The target was the ribonuclease P protein component from Lewinellaceae.

Target sequence: MSFKLHNGERLKSRKEIGRLFSRKSKSATSYPIRAVYGWAGEPRSEFPVQVTFVVPKRRFKRAVDRNRIKRLMREAYRLHKDELALPQVPGDGEQLAVLFMYTGKEEMDFSYLERKMVKVLKGIKG

Starting binder: QPFDFDFSAEEYELMLDLMEDIRNGGSDDVDGLDLNGDMTAEEYKPYYDEVLSFYKELLRRQAQ

All structures and effects described here came from computation, and none was measured in an experiment.

The first candidate changed D to E at position 29, where the binder's loop aspartate lay against target K57 and formed a salt bridge with R66. Predicted binding improved, and this became the working design. E29 gave up the salt bridge but paired its backbone with target V55, rested against P56 and K57, and hydrogen-bonded to K70 and the K57 backbone. The extra methylene probably let the loop settle more closely along the target.

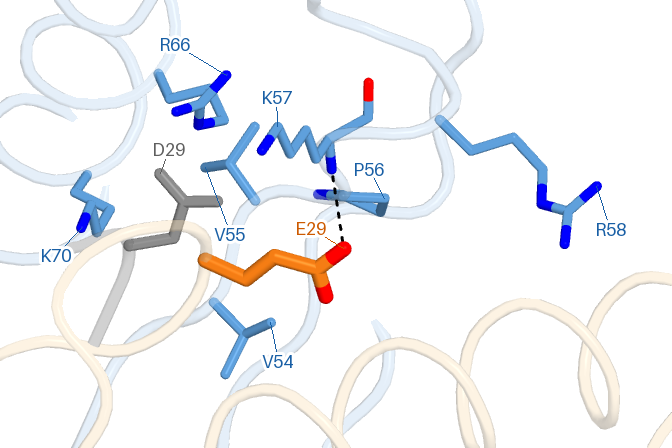
D to E at position 29 near target V55, P56, K57, R66 and K70, with the old side chain gray, the new one orange and target residues blue. Here and below, any dashes link polar atoms that lie close in one sampled model; a bond that most other predictions lack is treated as absent in the text.

Next came L to Y at position 35 and T to W at position 40, loop sites that respectively leaned on and grazed target R14. The modelled interaction got weaker. Y35 hardly reached R14, W40 found no lasting partner, and binder D38 and M39 lost their hydrogen bonds to R14. One or both rings may have disturbed the loop, and neither was kept.

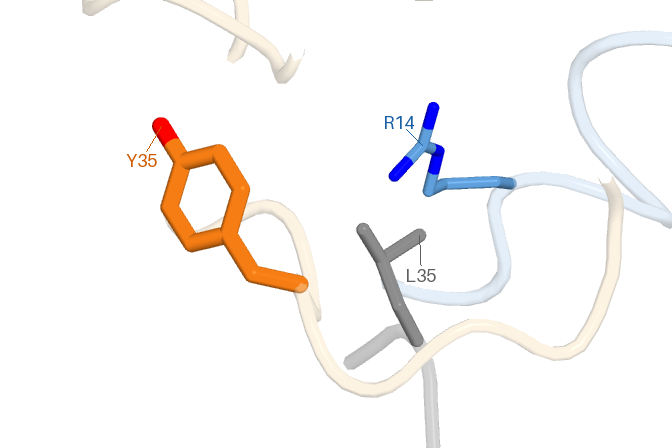
L to Y at position 35, beside target R14.

In the binder's second helix, A to D at position 41 replaced an alanine that only brushed target R14. Predicted binding was reduced. D41 did form a salt bridge with R14, but binder Y44 lost its contact with that arginine, so the new pair may have come at the expense of existing packing.

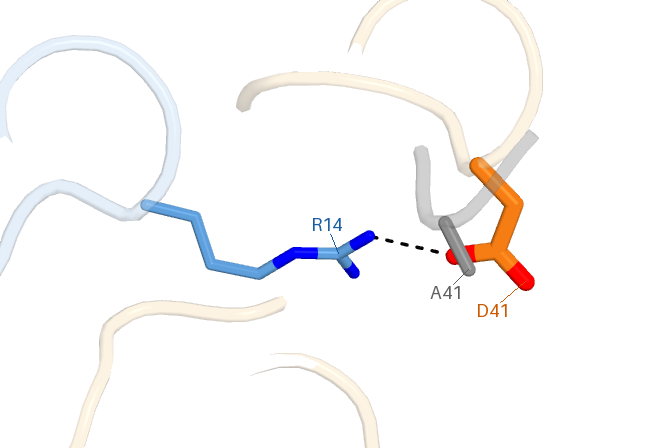
A to D at position 41, with target R14.

The fourth candidate combined D to P at position 4, which skimmed target R23 and S25, with E to Q at position 29, which held V55, P56, K57 and K70. Predicted binding was stronger, and both replacements were carried forward. P4 sat against target S22 and R23, while Q29 kept the contacts from V55 to K57. Position 29 evidently needed no charge for these, although the gain could not be assigned to either replacement alone.

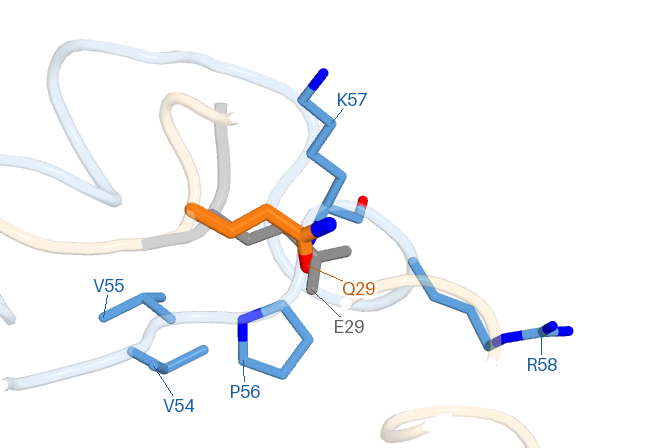
E to Q at position 29, along target V54 to R58.

E to M at position 11 then removed the first helix's salt bridge to target R34, while Q to D at position 29 altered the residue lying along V55 to K57. The pair was predicted to weaken binding. M11 touched target R34 and M101, and D29 returned to R66 without the V55 backbone pairing. This fitted the idea that aspartate was too short here, though the missing R34 bridge may also have mattered.

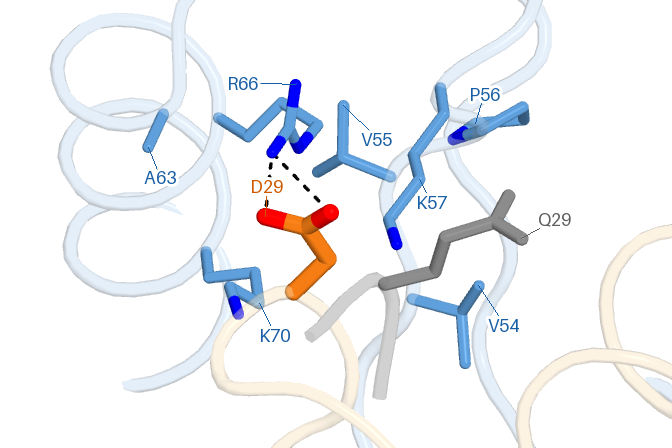
Q to D at position 29, near target V55, P56, K57 and R66.

Another candidate made L to V at position 14, which contacted target P56, R58, R59 and M101, and Y to R at position 47, which covered G18 and R19. Predicted binding was weaker. Valine no longer reached either arginine. R47 hydrogen-bonded to the target's G18 backbone but brought a positive charge close to R19, so lost packing and repulsion were both plausible causes.

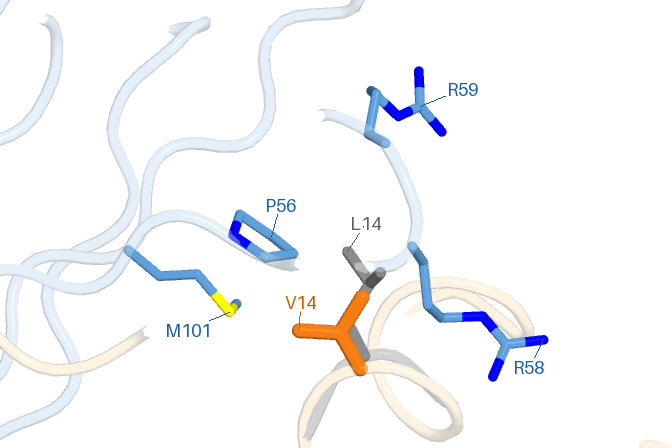
L to V at position 14, among target P56, R58, R59 and M101.

Three replacements followed: E to D at position 10, Q to R at position 29 and D to S at position 31. E10 had paired with target R59, Q29 with the V55 backbone, and D31 with R10, R74 and the F53 backbone. The modelled interaction got much weaker. D10 kept its salt bridge, but R29 and S31 made only glancing contacts. The likeliest explanation was that the loop, now less acidic, lost its hold on a very basic surface.

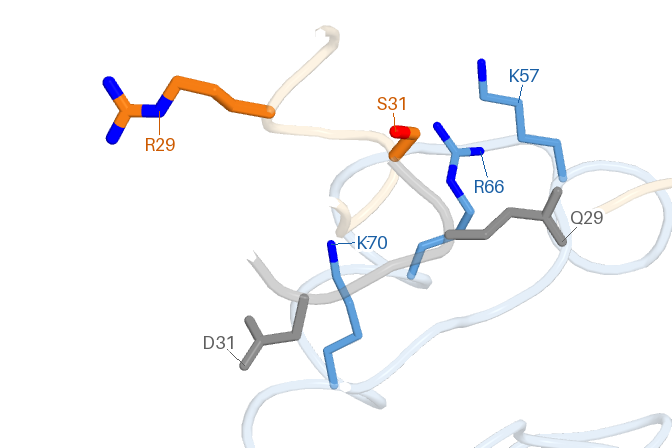
D to S at position 31 and Q to R at position 29 near target K57, R66 and K70, with the old binder laid onto the new pose.

The eighth candidate carried M to T at position 15, D to E at position 17 and F to Y at position 54. On the target, the methionine had touched F21 and M101, the aspartate R58, and the phenylalanine R23. Predicted binding was essentially unchanged, so the working design stood. Of those partners only M101 was lost, which suggested that the new side chains did much the same jobs.

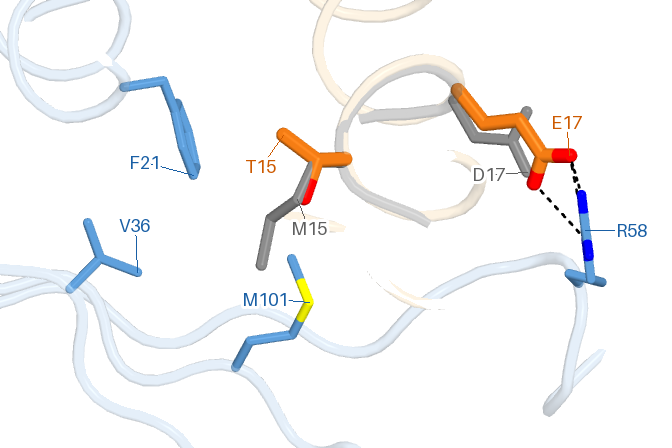
M to T at position 15 and D to E at position 17, with target F21, V36, R58 and M101.

V to D at position 30 put an acid where the binder's valine had rested on target T52. This reduced predicted binding. D30 met target N67 and formed a salt bridge with R74, but it left T52, and neighbouring binder Q29 lost its backbone pairing with V55. The new attraction seemed to pull the loop out of register.

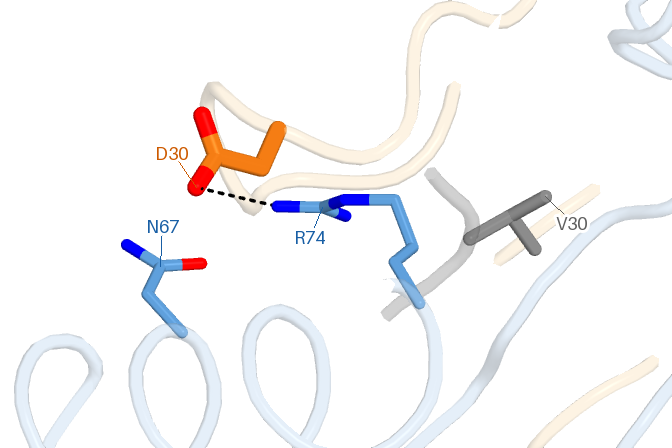
V to D at position 30 near target N67 and R74, with the old binder superposed on the new pose.

D to F at position 21 was tried with Y to H at position 44. The aspartate had formed a salt bridge with target K57, and the tyrosine had lain over G18. Predicted binding was far weaker. F21 of the binder still touched K57 but could not pair with its charge, and H44 made no consistent contact. Either local loss, or both, could have been responsible.

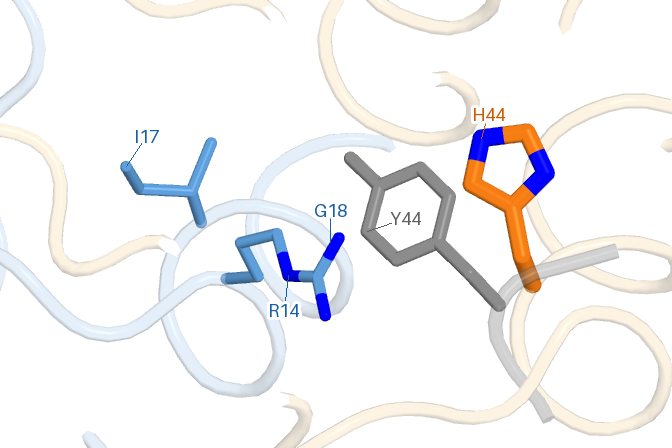
Y to H at position 44, facing target R14, I17 and G18.

The next candidate introduced P to W at position 2, P to W at position 4 and L to W at position 18. P2 had grazed target R23, P4 had met S22 and R23, and L18 had sat on F21 and V54. Together they were predicted to weaken binding. W2 stayed peripheral, W4 engaged target F21 and S22, and W18 added I17 and L99. Binder D38 lost a hydrogen bond to target R14, but the otherwise richer contacts did not readily explain the result.

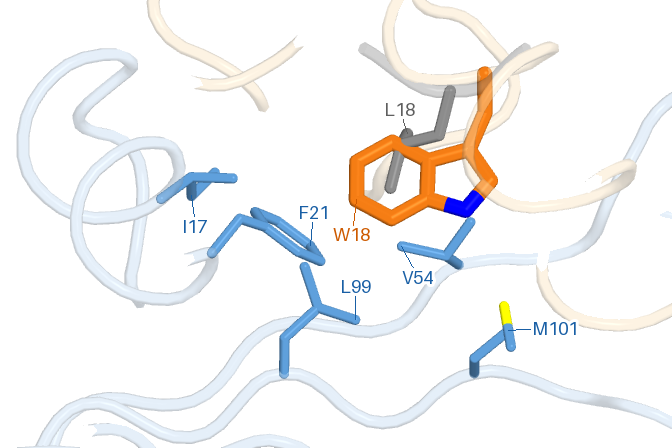
L to W at position 18, among target I17, F21, V54, L99 and M101.

M to I at position 15 was tested alone, at the site facing target F21 and M101. Predicted binding stayed about the same, and methionine was retained. Isoleucine reached both partners, so this hydrophobic patch appeared to accept a branched side chain as readily as a flexible one.

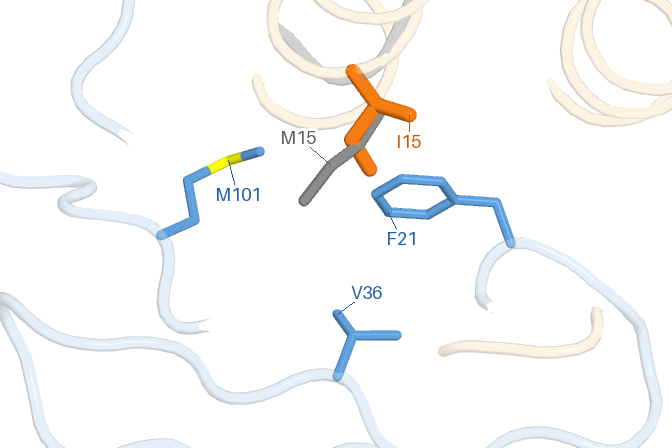
M to I at position 15, with target F21, V36 and M101.

Then came D to V at position 21, D to P at position 28 and M to E at position 39. Both aspartates had paired with target K57, D28 also with R66, while M39 had touched K15. Predicted binding was greatly reduced. V21 and P28 all but lost contact, and binder Q29 no longer paired with the V55 backbone. E39 gained hydrogen bonds to target S13, R14 and K15 and a salt bridge to R44, apparently too little to compensate.

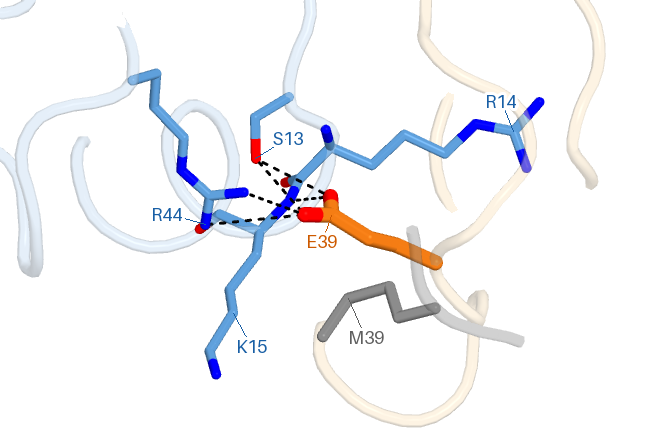
M to E at position 39, near target S13, R14, K15 and R44.

In the second helix, V to M at position 51 and F to R at position 54 changed residues resting on target F21 and R23, respectively. There was little change in predicted binding, and neither was adopted. M51 still met F21, while R54 placed like charge near R23. That end of the interface seemed tolerant, although opposing effects could have cancelled.

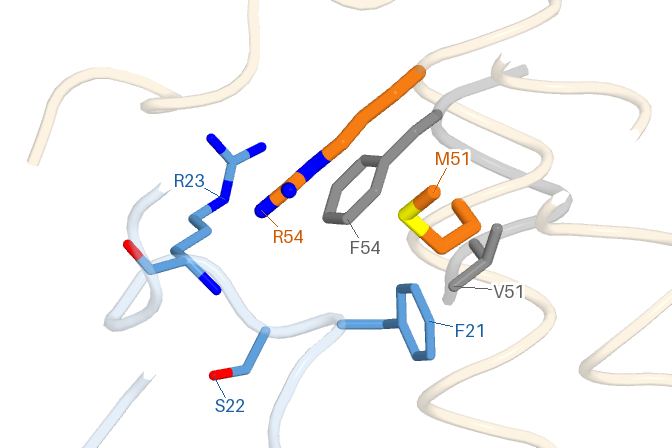
F to R at position 54 and V to M at position 51, beside target F21, S22 and R23.

The fifteenth candidate joined F to L at position 3, M to I at position 15 and G to N at position 26. F3 had brushed target R23, M15 had contacted F21 and M101, and G26 had no regular partner. The modelled interaction got stronger, and all three entered the working design. L3 and I15 kept the same neighbours, and N26 just reached target K57. Elsewhere, binder E13 gained a salt bridge to target R58 and I22 met I17, while some loop contacts were lost. Since isoleucine alone had been neutral, the benefit probably arose indirectly from the other two replacements or from the combination.

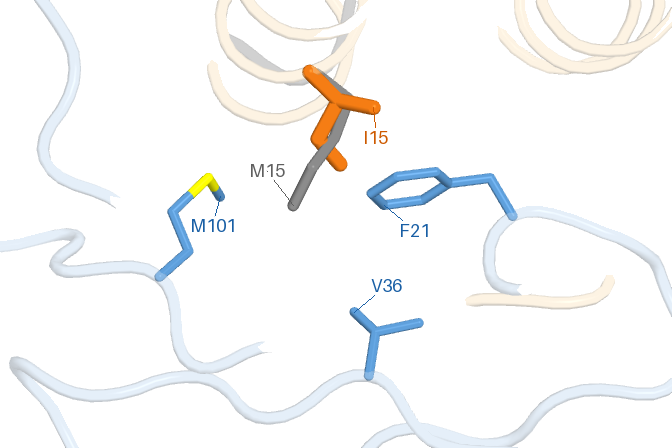
M to I at position 15 in this combination, with target F21, V36 and M101.

D to H at position 31 was paired with Y to D at position 47. D31 had bridged target R10 and R74 and paired with the F53 backbone, and Y47 had covered G18 and R19. Predicted binding became much weaker. Histidine preserved the backbone pairing but neither salt bridge, and D47 lost R19. As with the earlier serine, this pointed to a need for negative charge at position 31, though neither replacement was tested alone.

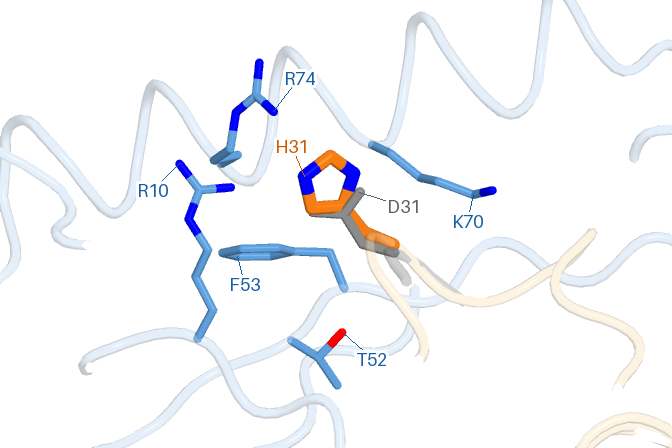
D to H at position 31, among target R10, T52, F53, K70 and R74.

P to Q at position 4 and L to W at position 14 replaced a proline against target R23 and a leucine against P56, R58 and R59. Predicted binding was reduced. Q4 moved to target K24, and W14 kept P56 but traded the arginines for M101 and T103. Valine had also lost those arginines, so leucine may have been the best fit in size, although both comparisons included a second replacement.

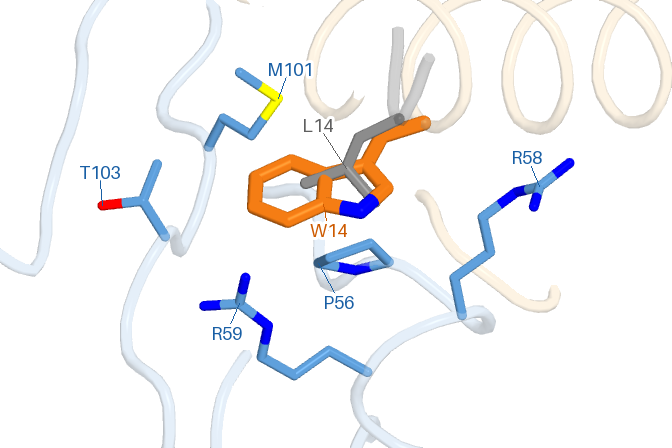
L to W at position 14, with target P56, R58, R59, M101 and T103.

The best design overall was therefore the fifteenth candidate, which differed from the start by L3, P4, I15, N26 and Q29. Its interface was confidently modelled, and its predicted binding was far stronger than the starting binder's.

Final binder: QPLPFDFSAEEYELILDLMEDIRNGNSDQVDGLDLNGDMTAEEYKPYYDEVLSFYKELLRRQAQ

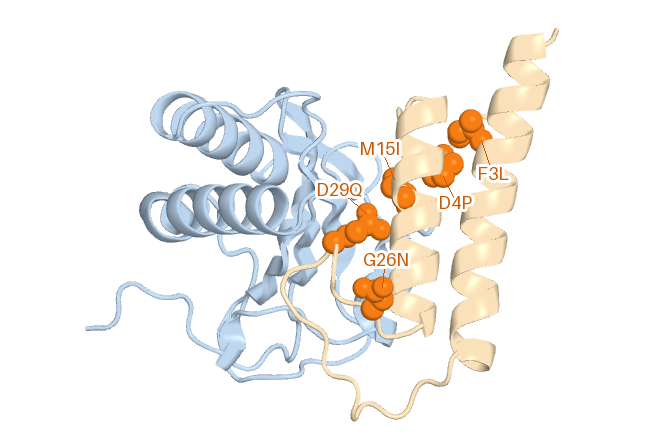
The whole final complex, with the target pale blue, the binder pale orange and side chains that differ from the start as orange spheres.

Taken together, the predictions favored a binder that met this basic target with well-placed acids around a hydrophobic centre. In the first helix, E10, E11, E13, D17 and D21 paired with target R59, R34, R58 and K57. Medium-sized nonpolar residues at binder positions 14, 15 and 18 covered target P56, F21, M101 and V54, and tyrosines at 44 and 47 lay over G18. The binder's central loop did best with glutamine or glutamate at 29 along target V55 to K57, valine at 30, and aspartates at 28 and 31, the latter bridging R10 and R74.

Binder positions 15, 17, 51 and 54 tolerated the alternatives tried. The predictions disfavored candidates that removed the acids at 21, 28 or 31, put arginine at 29 or 47, or brought large rings to 14, 18 or 35, though these came in combinations. They also disfavored extra acids at 30 and 41, where a new salt bridge came with the loss of existing packing and backbone hydrogen bonds.